# Mutants of a minibinder against Immunity protein 22

Target, Immunity protein 22 from Bacillales (possibly one domain of it): MEIMSKVNVWIGISNVDNDIFNEYFKIDYSDPDMDIDDPKYKICEFCKDINEKVYDEDWIGVYWQDKLTDVDEFIEELSVEDETMVEIKKICIHKGLDKVNTMFYYFDPEIEITDVNKLYNGLHYIGLFDTDF

Starting binder, 93 residues: SEKRRAEIALYEEAMPLVDELLAETSDFDETAGRIIALAAEAERVAEPEMRAFVGRFKDYVADLLAEAKEAPKLIRRILLKQIHRIFYALKRR

The two are predicted to dock like this:
Amino acid sequence: MEIMSKVNVWIGISNVDNDIFNEYFKIDYSDPDMDIDDPKYKICEFCKDINEKVYDEDWIGVYWQDKLTDVDEFIEELSVEDETMVEIKKICIHKGLDKVNTMFYYFDPEIEITDVNKLYNGLHYIGLFDTDF
Amino acid sequence: SEKRRAEIALYEEAMPLVDELLAETSDFDETAGRIIALAAEAERVAEPEMRAFVGRFKDYVADLLAEAKEAPKLIRRILLKQIHRIFYALKRR
């Protein structure tokens, strides 16, 4: 069963600066004739990690800061119900992520994350959750 | 409900047409017109309290189709996939 209103969530601690962190997500749009089937098309690192050729930048949220803060401050940015926020916090605490500085999330229910234990741009994969959307 | 089932059927009819645009197997203007007509009918058959909501998504789909027609190829693919996601979400609400 496919569910459109879902978000994949990654949370953790980034040791690189914001510019380097954001290089992970960059897609080169400078060539208007470029498409995913062109042999010169360069798949961005985020796309590689989620087994896609392109992603929609309008549906991603990226939060990076220097200072470690309570993970609750990041979880509150998600459009999910309170019950889901509690679940996400539980997962974060079990992974040792009570204080963090980085999160990103992507709204695409069809993205299947199979390597759930690897780091994505240095962050932990938390899961796929229903949104309040 | 009877109105909700009629609404869902219209979304289910529209989604393969978006797939035709993604696969470039039909005329863009003709197929886009059919998608918009299906979304407009979904607005008309929706429960009264949902009509404004469905109407806003119909207008958004029309805007995305207009943008996709003139867009660079990579952007066009992204916009068409978003339309597909909108219909899927509307179907499941």

The site consists mostly of target loops, mixing aromatic residues (Tyr29, Tyr41, Trp59) with acidic ones (Asp35, Asp56, Asp108). The binder meets them through helix 4 and the preceding loop residue, Pro72. All structures and binding effects here are predicted, not measured.

Each mutant is made from the best design so far, the parent. Below, target residues are labelled as such; all others are the binder's, and changes lie in helix 4 unless placed elsewhere.

## Leu74 to Tyr, Ile75 to Arg

Per the model, tyrosine in place of Leu74 with arginine in place of Ile75 moves binding downward. Both original residues touch target Tyr29, and Leu74 also reaches target Tyr41 and Val54. Larger, more polar groups may suit this hydrophobic patch poorly, but the mutant's pose is uncertain.

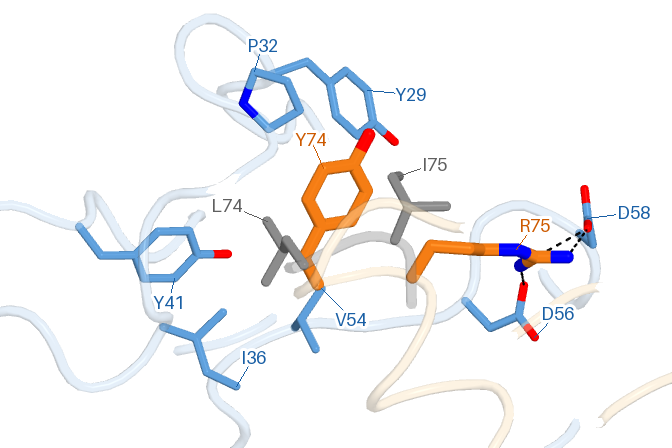
The Tyr74 and Arg75 changes (old side chains gray, new orange) near target Tyr29, Tyr41 and Val54 (blue). These views use one predicted model apiece and draw its polar contacts as dashes; the description keeps to bonds found in a majority of the models.

## Arg85 to Met, Tyr88 to Phe

With methionine in place of Arg85 and phenylalanine in place of Tyr88, the binder is predicted to associate less readily. Arg85 forms a salt bridge with target Asp108, while Tyr88 has no consistent partner. Losing the charge is a plausible cause, though no reliable pose confirms it.

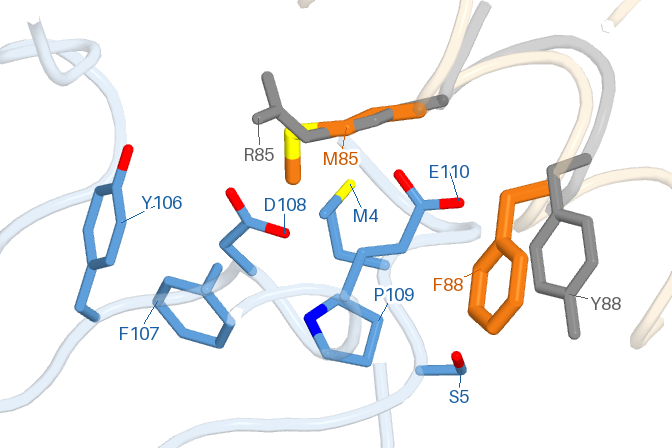
The Met85 and Phe88 changes near target Asp108, Pro109 and Glu110.

## Leu74 to Ile

Given isoleucine in place of Leu74, the complex is expected to be about as stable as before. Similar size and hydrophobicity may serve the patch around target Tyr29 equally well, although the new contacts are unresolved. The parent keeps leucine.

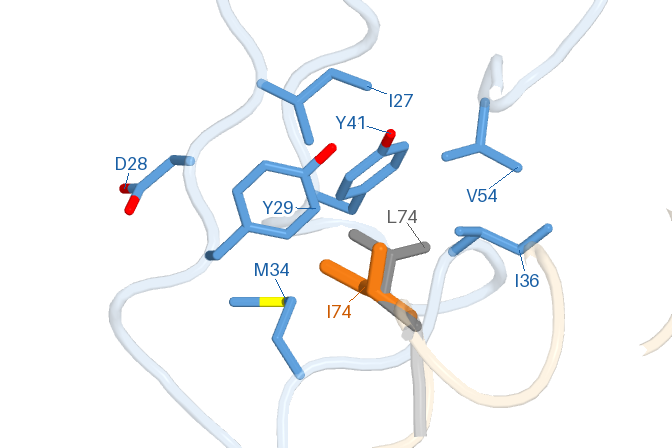
The Ile74 change near target Tyr29, Tyr41 and Val54.

## Lys73 to Leu, Leu74 to Lys

Leucine in place of Lys73 with lysine in place of Leu74 reads as a loss in predicted affinity. Lys73 lies against target Asp35, so the pair removes a positive charge beside an acid and puts one at a hydrophobic patch. That mismatch is an inference, since the mutant cannot be placed confidently.

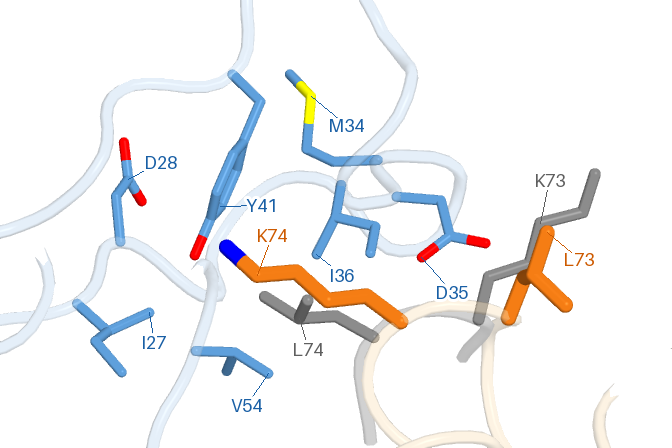
The Leu73 and Lys74 changes, overlaid on the parent's pose, near target Asp35, Tyr41 and Val54.

## Gln82 to Arg, Arg92 to Asn

Introducing arginine in place of Gln82 and asparagine in place of Arg92 greatly raises predicted affinity. Gln82 hydrogen-bonds to target Trp59; arginine still rests on that ring and forms salt bridges with target Asp56 and Asp58. Position 92 gives up only a glancing contact with target Met4. The bridges are a likely explanation, though the changes are not separated. This mutant becomes the parent.

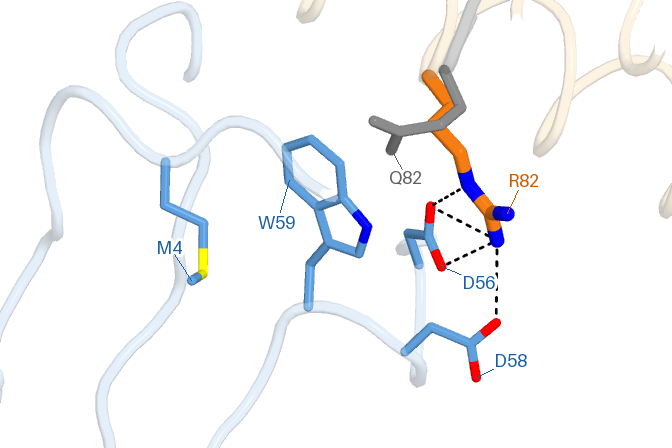
The Arg82 change near target Asp56, Asp58 and Trp59.

## Lys73 to Trp, Lys81 to His

Modelled binding drops sharply with tryptophan in place of Lys73 and histidine in place of Lys81. In the parent, Lys73 touches target Asp33 and Lys81 pairs with target Glu52. Removing two positive charges beside acids may be costly, but there is no dependable pose to check.

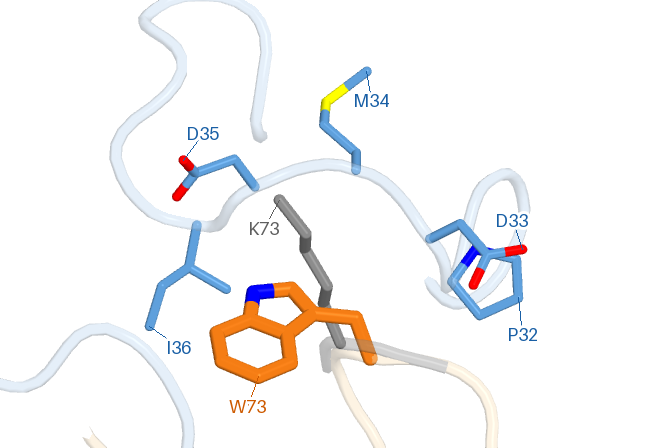
The Trp73 change near target Pro32, Asp33 and Asp35.

## Tyr60 to Arg, Lys81 to Arg

With arginine in place of both Tyr60 (helix 3) and Lys81, predicted association is weaker. Position 60 loses its contact with target Met1, and position 81 switches its salt bridge from target Glu52 to target Asp108. Leu74 also leaves target Val54. Either the lost packing or the redirected charge could be responsible.

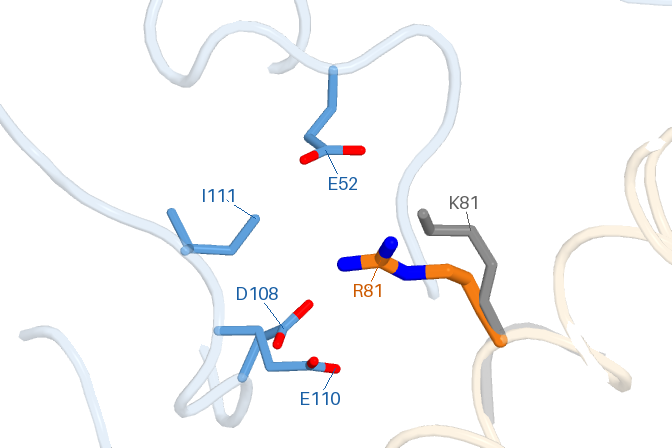
The Arg81 change near target Glu52 and Asp108.

## Ala89 to Thr

Once the binder has threonine in place of Ala89, the computed complex is more stable. Alanine touches only target Ile3; threonine also reaches target Ser5, probably filling a little more space along the target's N-terminal segment. The change is carried forward.

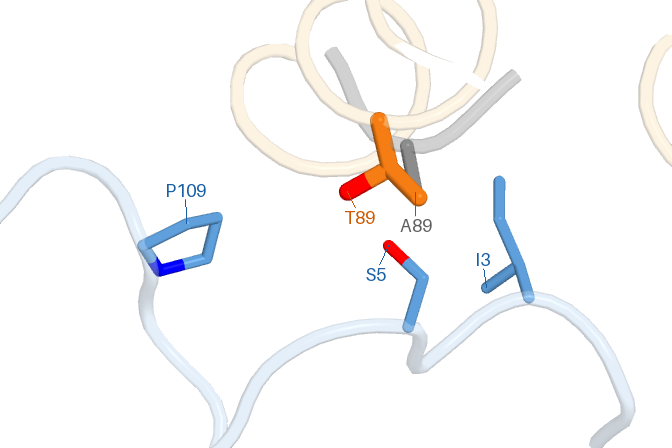
The Thr89 change near target Ile3 and Ser5.

## Arg77 to Tyr, Leu90 to Gln

Tyrosine in place of Arg77 with glutamine in place of Leu90 comes out as a predicted gain in affinity. Tyrosine keeps arginine's contacts with target Ile36 and Val54, nonpolar partners that may prefer a ring. Glutamine trades packing against target Ile3 for a hydrogen bond to its backbone. Either could help, and both join the parent.

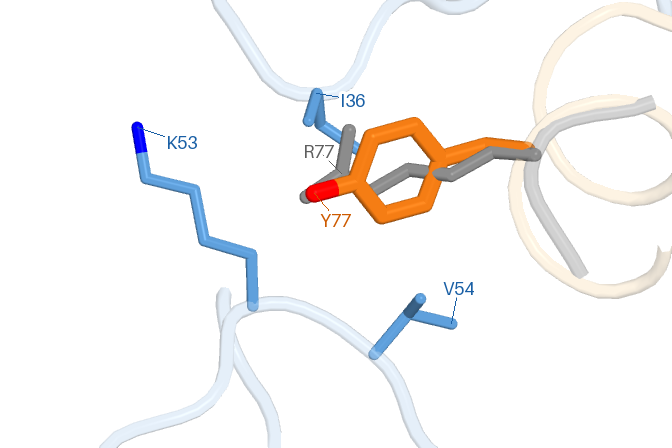
The Tyr77 change near target Ile36 and Val54.

## Arg82 to Ile, Thr89 to Val

Introducing isoleucine in place of Arg82 and valine in place of Thr89 greatly lowers predicted affinity. Isoleucine touches target Asp56 but loses both salt bridges and the contact with target Trp59. Valine meets target Ile3 instead of target Met4 and Ser5. The missing bridges probably matter, though valine may share the cost.

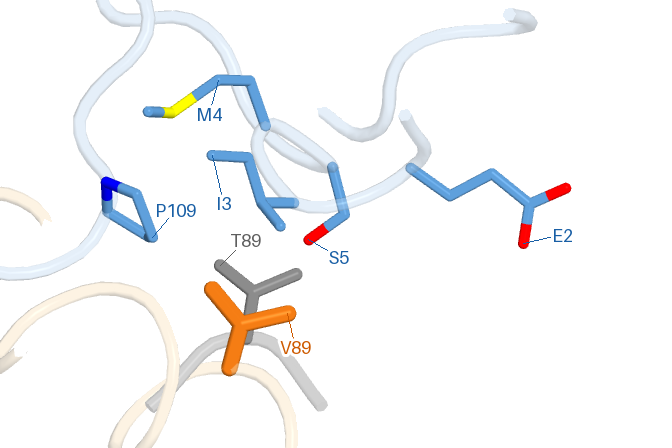
The Val89 change near target Ile3, Met4 and Ser5.

## Pro72 to Leu, Tyr88 to Asn

Per the model, binding falls steeply with leucine in place of loop residue Pro72 and asparagine in place of Tyr88. Pro72 rests against target Pro32, and Tyr88 now covers target Pro109 and Glu110. Both ends of the interface may be disturbed, but the mutant's placement is unclear.

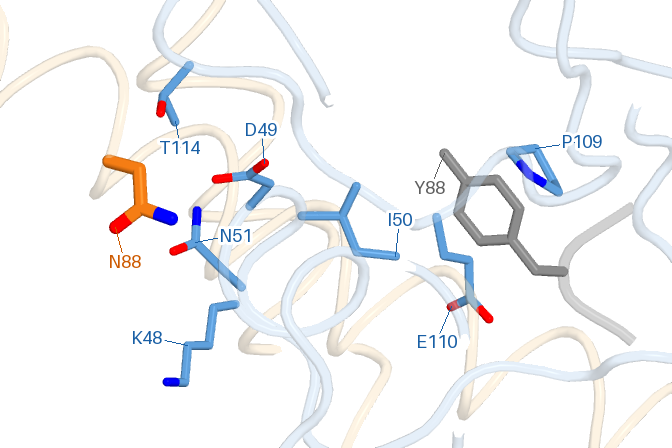
The Asn88 change, overlaid on the parent's pose, near target Pro109 and Glu110.

## His84 to Arg, Tyr88 to Phe

The mutant with arginine in place of His84 and phenylalanine in place of Tyr88 is predicted to associate less readily. At position 84, a hydrogen bond to target Glu110 becomes a salt bridge, while phenylalanine keeps tyrosine's partners. Elsewhere, Ile78 leaves target Tyr29 but Leu74 gains contacts. These shifts do not clearly explain the loss.

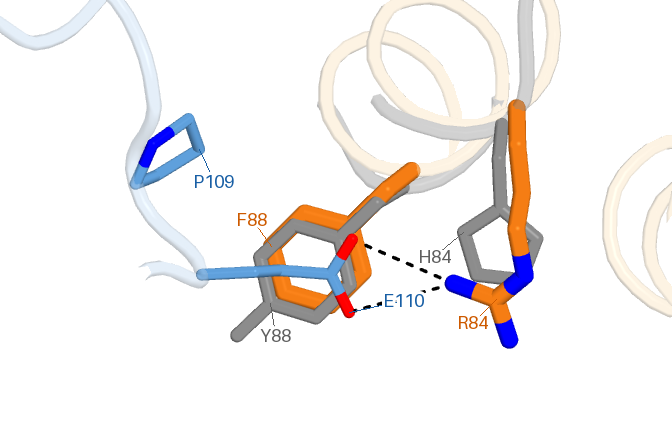
The Arg84 and Phe88 changes near target Pro109 and Glu110.

## Tyr60 to Met, Leu74 to Trp

Given methionine in place of Tyr60 (helix 3) and tryptophan in place of Leu74, the complex is expected to be far less stable. Position 60 lets go of target Ile3. Tryptophan retains target Tyr29 but shifts its other contacts, while Pro72 and Lys73 lose their hold on target Pro32. The bulky ring may pry that loop away, though its effect is not isolated.

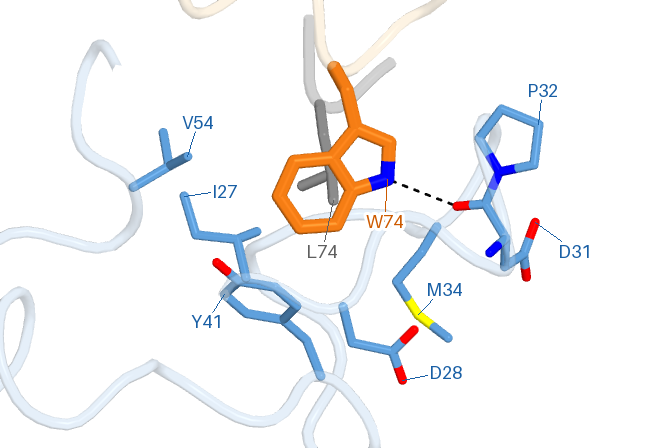
The Trp74 change near target Ile27, Pro32 and Val54.

## Phe57 to Val

Valine in place of Phe57, in helix 3, makes no real difference to predicted affinity. Phenylalanine has no lasting target contact in this parent. Valine picks up target Ile3 while Thr89 loses target Ser5, perhaps an even trade. The parent stays.

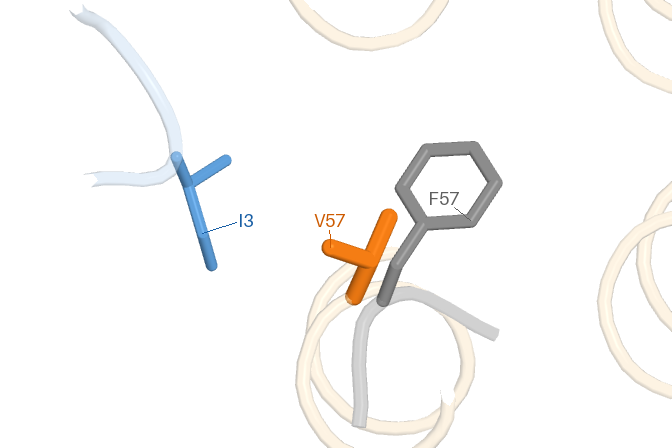
The Val57 change near target Ile3.

## Pro72 to Leu

Introducing leucine in place of Pro72 alone greatly lowers predicted affinity, so this change could account for the earlier loss alongside Asn88. Compact, rigid proline may shape the loop before helix 4 to fit target Pro32, where leucine could be too long. No trustworthy pose is available to test that idea.

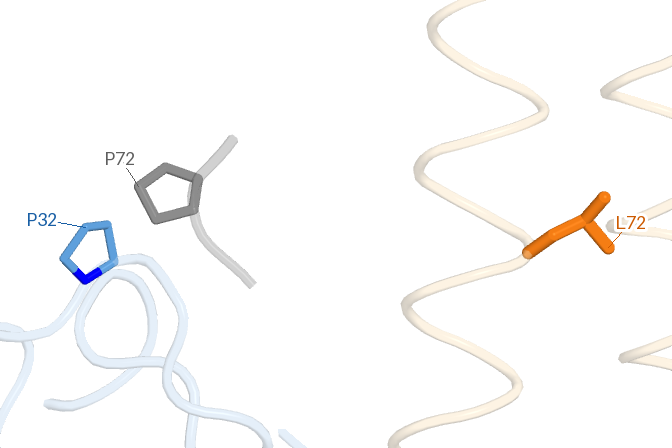
The Leu72 change, overlaid on the parent's pose, near target Pro32.

## Pro72 to Ile, Ile86 to Phe

Modelled binding moves far downward with isoleucine in place of the loop's Pro72 and phenylalanine in place of Ile86. The parent's Ile86 sits against target Ile3 and Met4; the mutant's contacts are undetermined. Isoleucine may fit position 72 as poorly as leucine, but the new ring could also contribute.

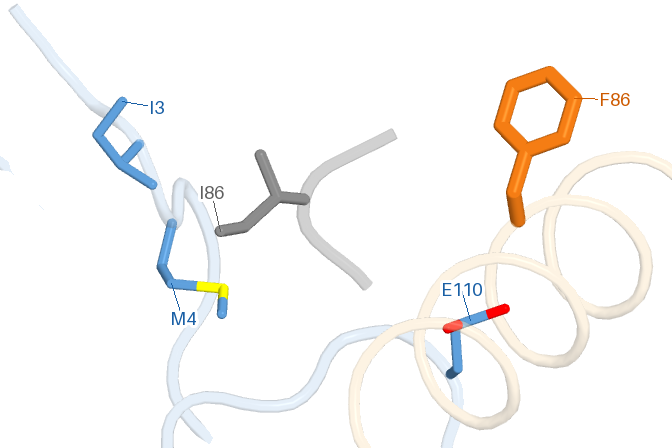
The Phe86 change, overlaid on the parent's pose, near target Ile3 and Met4.

## Ile78 to Phe, Arg85 to Glu

With phenylalanine in place of Ile78 and glutamate in place of Arg85, the binder is predicted to associate less readily. Phenylalanine keeps target Tyr29, Val54 and Asp56 and adds target Tyr55. Glutamate forfeits salt bridges to target Asp56 and Asp108 and brings negative charge beside target Asp108 and Glu110. That mismatch probably outweighs the added contacts.

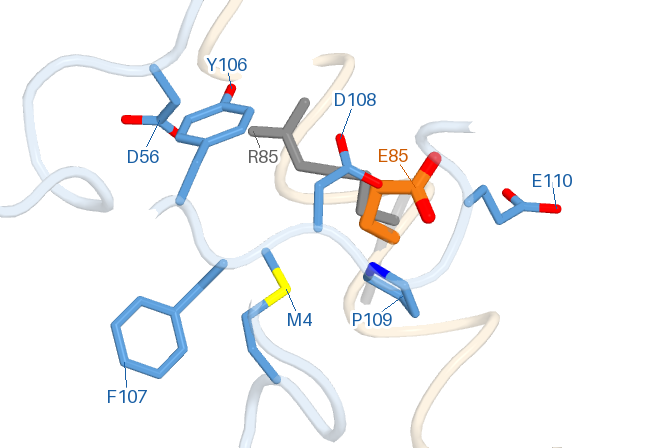
The Glu85 change near target Asp56, Asp108 and Glu110.

## Arg82 to Met

With methionine in place of Arg82, the computed complex is less stable. Methionine still lies against target Trp59 and adds target Met4, but cannot pair with target Asp56 and Asp58. This single change suggests that packing alone does not replace the charge.

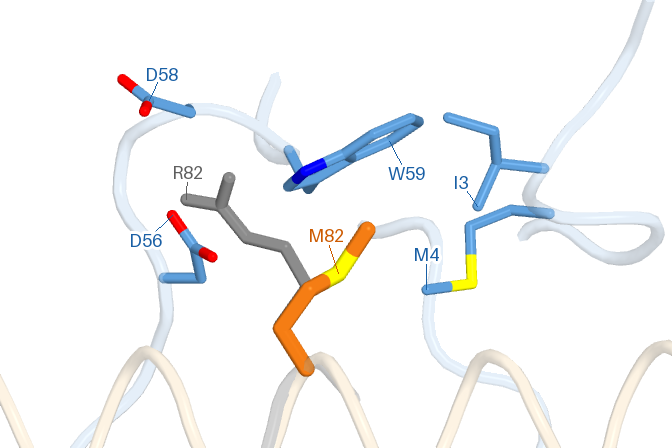
The Met82 change near target Asp56, Asp58 and Trp59.

## Pro72 to Val, Ile86 to Tyr

Valine in place of the loop's Pro72 with tyrosine in place of Ile86 leaves predicted affinity about level. Valine preserves the contact with target Pro32. Tyrosine keeps target Ile3 and Met4 and adds packing and a hydrogen bond with target Trp59. Valine may be small enough to fit, or tyrosine may offset its cost. Neither is carried forward.

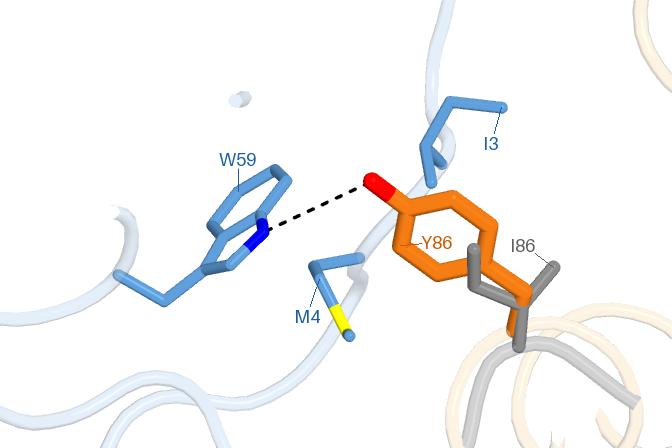
The Tyr86 change near target Ile3, Met4 and Trp59.

## The resulting design and the target's preferences

The best design carries Tyr77, Arg82, Thr89, Gln90 and Asn92, and is predicted to bind far better than the start.

Its sequence: SEKRRAEIALYEEAMPLVDELLAETSDFDETAGRIIALAAEAERVAEPEMRAFVGRFKDYVADLLAEAKEAPKLIRYILLKRIHRIFYTQKNR

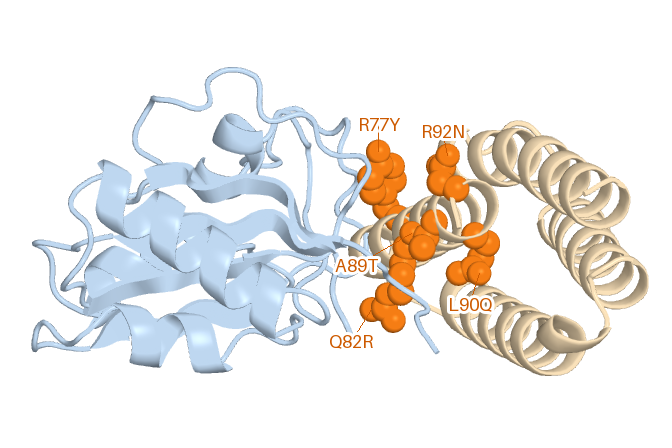
The whole final complex, target pale blue and binder pale orange, with side chains that differ from the start as orange spheres.

The predictions favor positive charge along the middle of helix 4: Lys81 facing target Glu52, Arg82 facing target Asp56 and Asp58, and Arg85 facing target Asp56 and Asp108. Every mutant that removes one of these charges ranks lower, although only Arg82 is tested alone.

Near the start of the helix, they favor moderately sized aliphatic residues at 74, 75 and 78 around target Tyr29, with compact Pro72 against target Pro32. Along the target's N-terminal segment, they favor threonine over alanine at 89 and retain Tyr60. An aromatic ring at 77 and a hydrogen-bonding glutamine at 90 are supported as a pair.

The predictions argue against leucine at 72 and hydrophobic replacements for Arg82. Less directly, because the evidence comes from paired changes, they also argue against isoleucine at 72, bulky or charged residues at 74, and an acid at 85.